A helix lying beside a strand presents a binder with mixed chemistry: nonpolar side chains, charged ones and backbone groups that can form hydrogen bonds, all close together. That was the problem posed by this site on a bacterial DUF5615 domain-containing protein, and the binder was a nanobody (VHH). All the structures and outcomes described here were computed, and real binding may differ.

Target sequence: MRIILDNCTPAPLRRHLVGHEVTLAAQRGWAALSNGDLIKVAESEFDLLITCDRNLRYQQNLTGRTIAILELGVQQWPDLKPLAPMVAQAVDTISPGQYLIILERE

Starting nanobody: QVQLQESGGGLVQPGGSLRLSCAASGRISGGYTGSWFRQAPGKEREFVAVARSSPGRNFYADSVQGRFTVSRDDAKNTVYLQMNSLKPEDTAVYYCAILQPVNGLVLEIYWGQGTQVTVSS

Backbone model:
């Protein structure tokens, strides 16, 4: 799957997404784009956007788009690192056009 | 809503074996993913193994590859970790975790209480 990580998503997560083509938004010069502009430029080239922006689905009309979106509940690598194998599993199961949110429960 | 109970930990000699069990109760989706993590004293919690609902999609940390086997018994909603050729560096509290859909939008992660594994040299 062709995956783009937005600027808030910790880059070390890439090491856990083995078997996928992972691009950082900063590598494309897209780090400063709004959510709407990022989705617009990414949707023709990528299958999945991974984001830490917890309100993206409320801010954007996602109806009819084929790009999948996985929203993470944490932004900092130390908090994300223990969850990264589960994030990788969610990536492997997500379908076109799907929006999923990973929340940790204790 | 979901409770996880680990069992099977204990004291074992190097080279020995243990089998950990993680029994899940409450509202369990058939599409859940079961994982094992461990935390040694003074270290960060680290990934050990993951069992998916599809066999053949299991993954292991490099440090346990070839020695540990993760599996599921869906009739009992139980995840297992078979640990062979145990080493002193495997000493840790082992935690079970489950990732499952709550609805069409949210995946939730549930953690167990942990079970102690001690490998004495």
């Amino acid at each position: 799957m062709r995956i783009i990580l937005d600027n808030c998503t910790p880059a070390p997560l890439r090491r856990h997404l083995v078997g996928h083509e992972v691009t950082l938004a900063a590598q494309r010069g897209w780090a400063a784009l709004s959510n709407g502009d990022l989705i617009k430029v990414a949707e023709s080239e990528f299958d999945l956007l991974i984001t830490c922006d917890r309100n993206l689905r409320y801010q954007q009309n996602l109806t009819g788009r084929t790009i999948a979106i996985l929203e993470l509940g944490v932004q900092q690598w130390p908090d994300l690192k223990p969850l990264a194998p589960m994030v990788a599993q969610a990536v492997d199961t997500i379908s076109p056009g799907q929006y999923l949110i990973i929340l940790e429960r204790e | 809503q979901v409770q996880l109970q680990e069992s099977g930990g204990g004291l074992v000699q190097p080279g020995g074996s243990l089998r950990l069990s993680c029994a899940a109760s409450g509202r369990i989706s058939g599409g859940y993913t079961g994982s094992w993590f461990r935390q040694a004293p003074g270290k960060e919690r680290e990934f050990v193994a993951v069992a998916r609902s599809s066999p053949g999609r299991n993954f292991y940390a490099d440090s346990v590859q070839g020695r540990f086997t993760v599996s599921r018994d869906d009739a009992k909603n139980t995840v297992y970790l078979q640990m062979n050729s145990l080493k002193p560096e495997d000493t840790a509290v082992y935690y079970c975790a489950i990732l499952q859909p709550v609805n069409g939008l949210v995946l939730e992660i549930y953690w167990g209480q942990g079970t102690q594994v001690t490998v004495s040299s």

Residues are numbered sequentially along each chain, without an antibody numbering scheme. Each design was made from, and compared with, the template, meaning the best binder up to that point. The first template was the starting nanobody, which could not be placed reliably on the target.

## Design 1: Position 106

With V106G in CDR3, the binder likely ranked below the template. Neither had a dependable pose, so contacts could not explain the drop. Glycine removes a nonpolar side chain and loosens the backbone, either of which may have mattered.

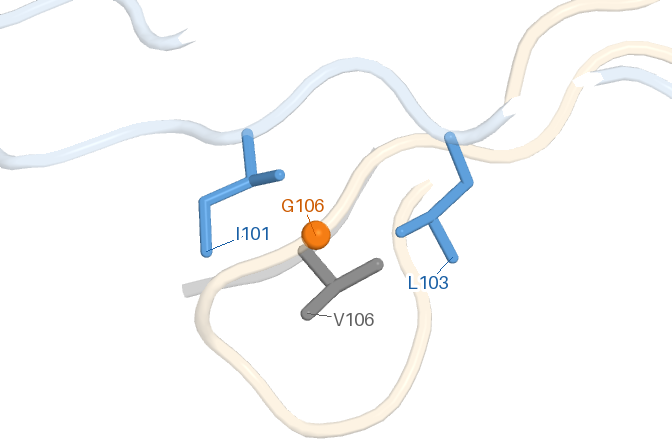
V106G near target Ile101 and Leu103, with the old side chain in gray, the new in orange and target residues in blue. The close-ups each come from a single predicted structure, whose polar contacts are dashed; only those that persist from model to model count as bonds in the text.

## Design 2: Position 35

S35I modified CDR1, and predicted affinity held about steady. Trading a small hydroxyl for a branched hydrocarbon left the binder's placement uncertain, and Ser35 stayed.

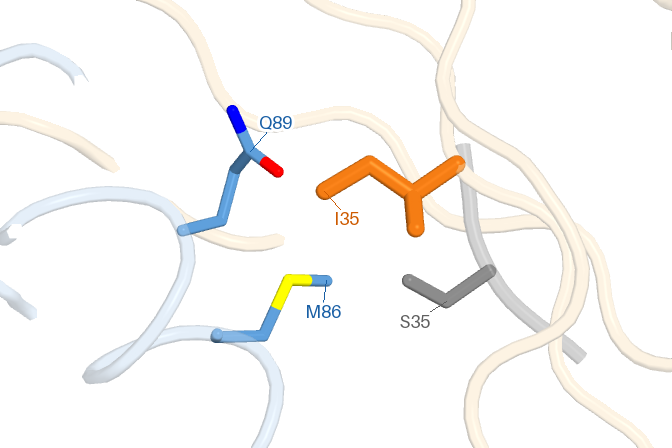
S35I near target Met86 and Gln89.

## Design 3: Position 97

Where A97K was made, at the base of CDR3, modelled affinity slipped. A long, charged lysine may be hard to fit in place of alanine, though there was no trustworthy pose to check this against.

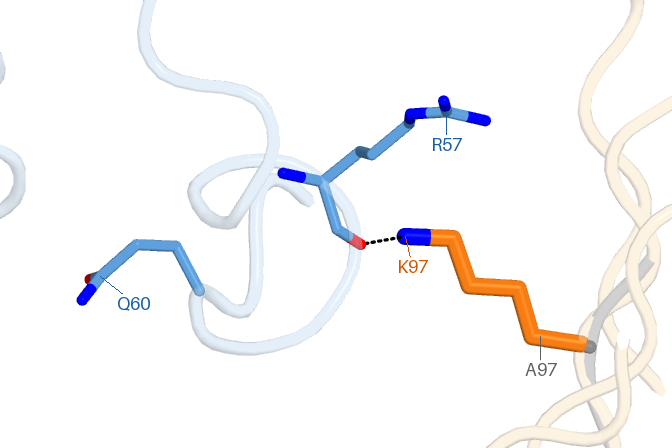
A97K near target Arg57 and Gln60, with the old binder laid onto the new pose.

## Design 4: Position 107

The binder with L107I in CDR3 was predicted to underperform the template. Both poses were uncertain, but since these residues are isomers, side-chain shape probably mattered.

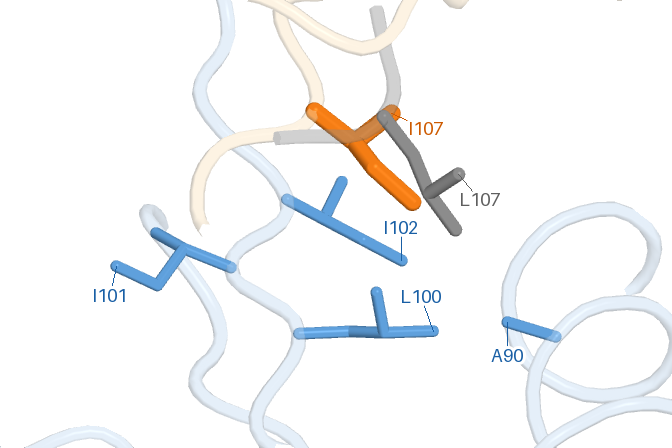
L107I near target Ala90, Leu100, Ile101 and Ile102.

## Design 5: CDR2 and CDR3

The V50M/L99E/E108P/Y110F form was expected to grip the target less tightly. It moved a negative charge within CDR3 and added a proline, which cannot donate a backbone hydrogen bond. With the pose still unresolved, no single substitution could be blamed.

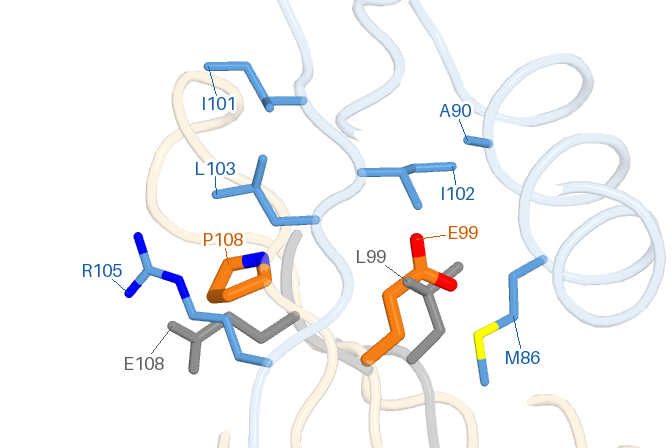
L99E/E108P near target Met86, Ala90, Ile101, Ile102, Leu103 and Arg105.

## Design 6: CDR1 and CDR3

The bottom line on T33Y/L105R/L107F/I109M was poorer predicted binding. Two aromatic rings and a positive charge arrived together, and no reliable contacts emerged to explain the result.

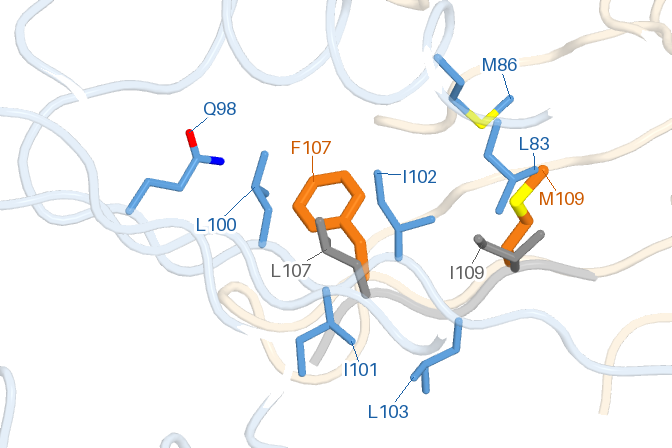
I109M/L107F near target Leu83, Met86 and Leu100 to Leu103, with the old binder laid onto the new pose.

## Design 7: Position 33

With T33I in CDR1, the binder likely ranked alongside the template. Isoleucine keeps threonine's branching but drops its hydroxyl. The pose remained unsettled, and the starting nanobody remained the template.

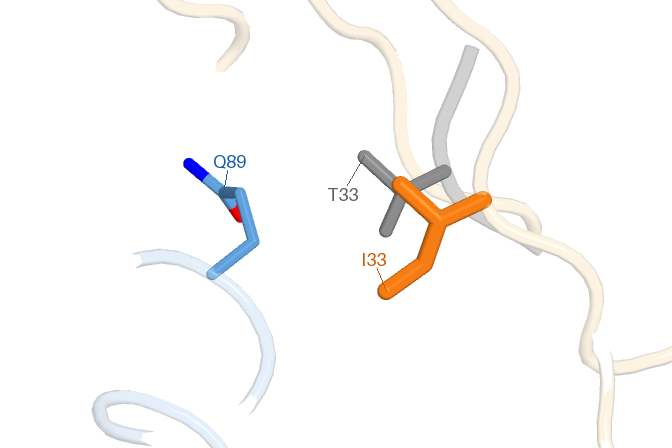
T33I near target Gln89.

## Design 8: Positions 52 and 106

R52S/V106I altered CDR2 and CDR3, and computed affinity rose. A credible pose appeared, with the binder's Ile106 resting against target Ile101 and Leu103, and its Ser52 grazing target Gln89. Removing a bulky arginine may have let the helix approach, while the extra carbon at 106 may have suited the nonpolar strand. Their contributions could not be separated, and both were carried forward.

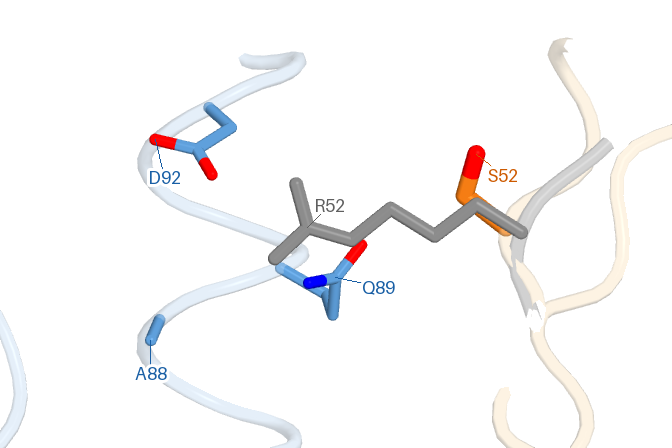
R52S near target Ala88, Gln89 and Asp92.

## Design 9: Position 108

Where E108M was made in CDR3, predicted affinity climbed. The binder's glutamate had only brushed target Leu103, whereas methionine lay against Leu103, Glu104 and Arg105. The binder's Leu99, Leu105 and Leu107 also gained contacts with target Ile102, Arg57 and Ala90, respectively.

A flexible, uncharged side chain can cover both a leucine and the hydrocarbon stems of charged residues, which probably helped the loop settle. This became the template.

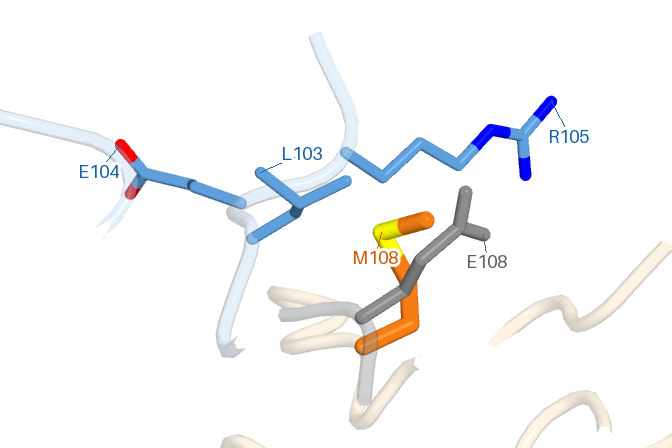
E108M near target Leu103, Glu104 and Arg105.

## Design 10: Position 35

The binder with S35F was predicted to outbind the template by a wide margin. Its serine had hardly reached target Met86, but phenylalanine spread across Pro85, Met86 and Gln89 on the helix. Target Gln89 also gained contact with the binder's Leu99 and lost it with Val50.

The broad ring probably filled space that serine left empty, and Phe35 was kept. Isoleucine had made little difference here, although it was tested on a template without a settled pose.

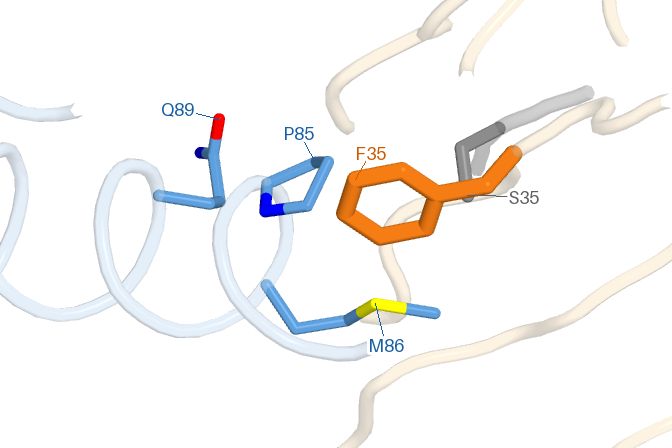
S35F near target Pro85, Met86 and Gln89.

## Design 11: CDR2 and CDR3

The V50I/L105V/I106W/L107F form was modelled to grip far less tightly, and its pose became unreliable. In the template, binder residues 105 to 107 ran along the target strand. Leu105 met target Arg57, Tyr99 and Ile101, Leu107 met Ala90, Leu100 and Ile102, and both made backbone hydrogen bonds to the strand. Shortening one side chain while enlarging the next two may have spoiled that fit.

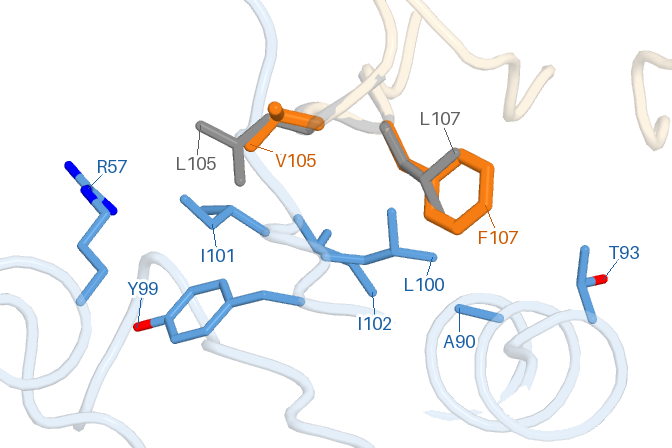
L107F/L105V near target Arg57, Ala90, Thr93 and Tyr99 to Ile102.

## Design 12: CDR1 and CDR3

For F35I/L99F/G104N/Y110R, the verdict was much poorer predicted binding. The pose shifted. The binder's Ile35 kept only target Met86, losing Pro85 and Gln89, and its framework Phe37 slid from Pro85 and Met86 to Pro82. Binder Phe99 reached target Leu83 but left Gln89.

The binder's Arg110 formed a salt bridge with target Glu104, and its Asn104 made a backbone hydrogen bond with Ile101. These additions apparently could not make up for the disturbed packing on the helix.

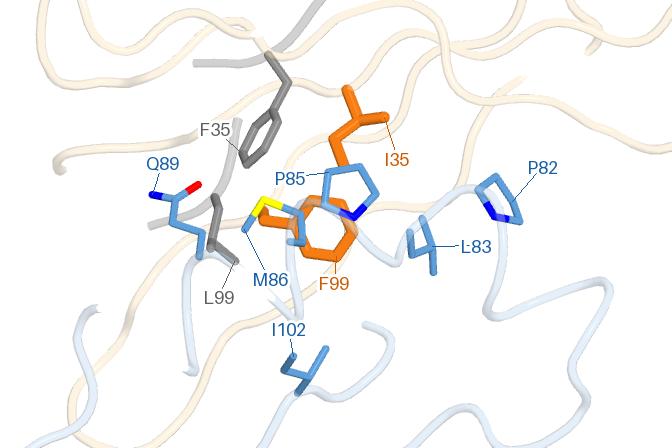
L99F/F35I near target Pro82, Leu83, Pro85, Met86, Gln89 and Ile102.

## Design 13: Position 107

With L107I, the binder likely ranked below the template. Its backbone hydrogen bonds to target Ile101 and Leu103 survived, but the side chain lost Ala90 and Ile102 and kept only Leu100. Isoleucine branches closer to the backbone than leucine does, and seemed unable to span the gap between strand and helix. That may also explain design 4.

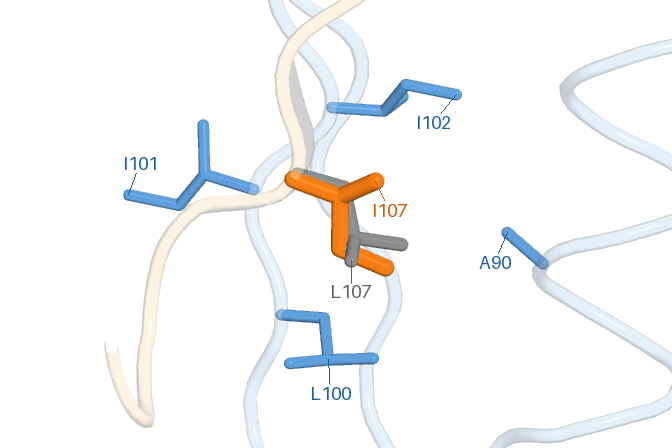
L107I near target Ala90, Leu100, Ile101 and Ile102.

## Design 14: All three CDRs

G30S/T33I/F59L/G104H modified the binder, and its predicted affinity rose. The contacts changed too little to explain why. Binder Ser30 had no steady partner, Ile33 lay against target Gln89 as threonine had, and His104 only skimmed Tyr99 and Leu100, like the glycine before it.

Around target Gln89, the binder's Leu59 made a faint new contact, Val50 returned and Leu99 withdrew. Replacing two glycines might also have steadied the loops. All four substitutions were carried forward, with none earning individual credit.

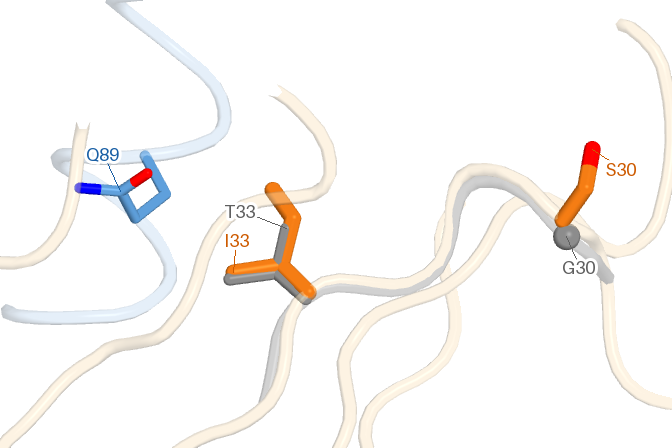
T33I/G30S near target Gln89.

## Design 15: CDR2 and CDR3

Where S52D/L99K/L105I/L107Y was introduced, computed affinity fell steeply. The binder no longer had a dependable placement. Its Leu99 had covered target Met86 and Ile102, an unpromising home for lysine's charge, and tyrosine brought bulk and a hydroxyl to the nonpolar space held by Leu107. Either could have contributed, as could the other two changes.

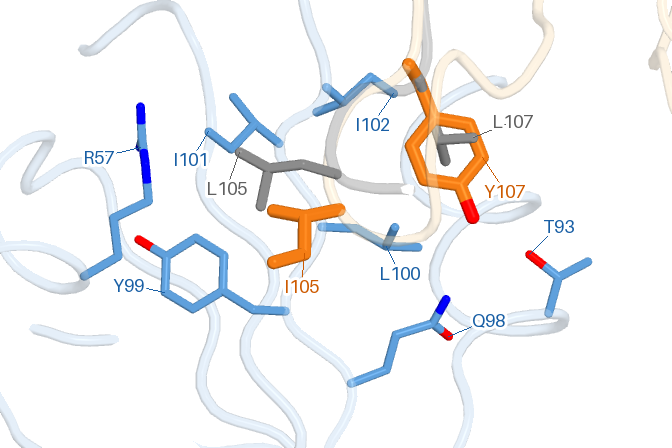
L107Y/L105I near target Arg57, Thr93 and Gln98 to Ile102, with the variant laid onto the earlier design's pose.

## Design 16: CDR2 and CDR3

The binder with L59F/I106F/M108I/Y110H was expected to underperform the template. Its Phe106 added target Ile101 to the Leu103 contact, but Ile108 lost the Glu104 contact that methionine had made. Binder positions 59 and 110 kept their partners, Gln89 and Arg105. The shorter reach at 108 was a plausible cause, though it was not tested alone.

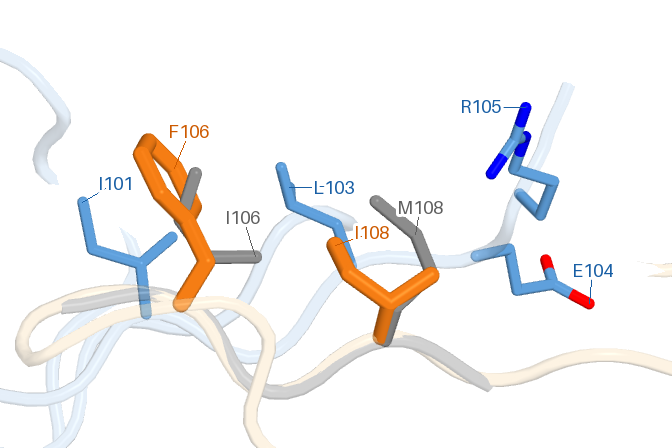
M108I/I106F near target Ile101, Leu103, Glu104 and Arg105.

## Design 17: Position 109

The I109N form was predicted to grip far less tightly. In CDR3, Ile109 had nestled among target Leu83, Met86 and Ile102 while its backbone bonded to Leu103 and Arg105. Asparagine lost Leu83 and hydrogen-bonded instead to the backbones of Ile101 and Leu103.

The pose shifted, taking the binder's Phe35 and Phe37 off target Pro85 and its Leu99 off Met86. Binder Tyr95 gained a hydrogen bond to target Arg105, but binder Arg45 came close to that same positive charge. A polar amide probably suited the oily pocket poorly, unsettling the wider interface.

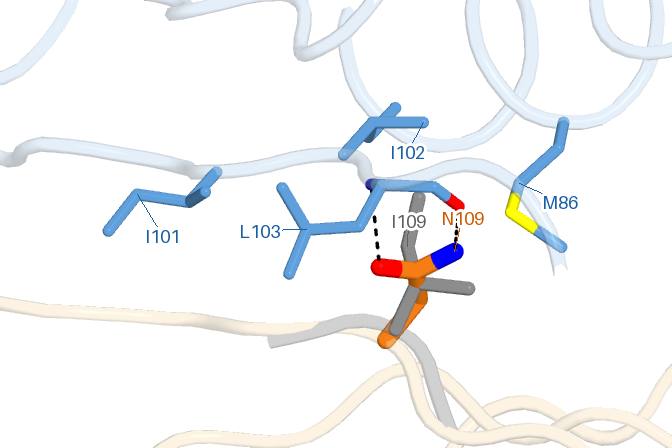
I109N near target Met86, Ile101, Ile102 and Leu103, with the old binder laid onto the new pose.

## Design 18: CDR1 and CDR3

The result for I33Y/F35L/A97V/I109Q was much poorer modelled binding. No reliable pose remained. The binder had given up the ring covering the target helix and again carried an amide at 109. Both were likely liabilities, though the larger side chains at 33 and 97 may have added to them.

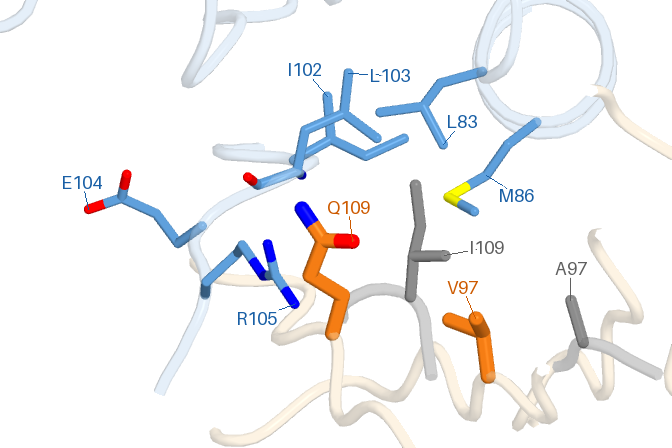
I109Q/A97V near target Leu83, Met86 and Ile102 to Arg105.

## Design 19: Positions 35 and 109

With F35R/I109K, the binder likely ranked far below the template. Its placement again became uncertain. Both original side chains had contacted target Met86, and putting two positive charges against that nonpolar surface would probably carry a heavy cost in lost hydration.

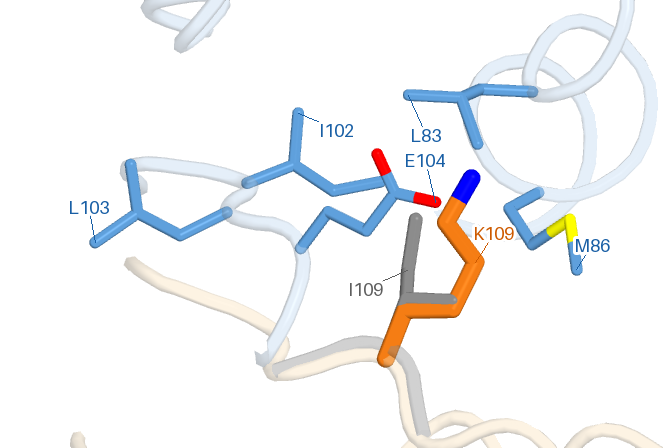
I109K near target Leu83, Met86 and Ile102 to Glu104, with the variant laid onto the earlier design's pose.

## The resulting nanobody

Design 14 was the best overall, carrying G30S/T33I/S35F/R52S/F59L/G104H/V106I/E108M. It had a confidently modelled interface and was predicted to bind far better than the starting nanobody.

Final sequence: QVQLQESGGGLVQPGGSLRLSCAASGRISSGYIGFWFRQAPGKEREFVAVASSSPGRNLYADSVQGRFTVSRDDAKNTVYLQMNSLKPEDTAVYYCAILQPVNHLILMIYWGQGTQVTVSS

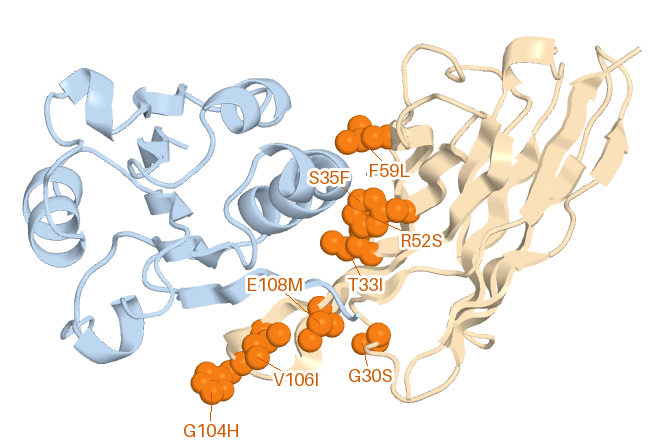
The final complex, with the target in pale blue, the binder in pale orange and side chains that differ from the start as orange spheres.

## What the target wants

The predictions favored a CDR3 that paired its backbone with target Ile101, Leu103 and Arg105 while placing nonpolar side chains on both faces of that strand. Binder Leu107 and Ile109 reached between strand and helix, the first to Ala90, Leu100 and Ile102, the second to Leu83, Met86 and Ile102. Flexible, uncharged Met108 was preferred to glutamate over target Leu103 to Arg105. The binder's Leu99, Leu105 and Ile106 added aliphatic packing, although those residues were never compared singly on a settled pose.

On the target helix, the predictions favored an aromatic ring at binder position 35, covering Pro85, Met86 and Gln89. The binder's Phe37 and Phe47 supported it, with Ile33 and Val50 against target Gln89. Two untested framework residues supplied polar links: binder Glu44 made a salt bridge with target Lys81, and Trp111 a hydrogen bond with Glu104.

The clearest things to avoid were a polar residue at binder position 109 and isoleucine at 107. Charges at 35 or 99 and aromatic rings at 106 or 107 were also disfavored, though only in combination with other substitutions. New hydrogen bonds or a salt bridge did not rescue predicted binding when the nonpolar fit was disturbed.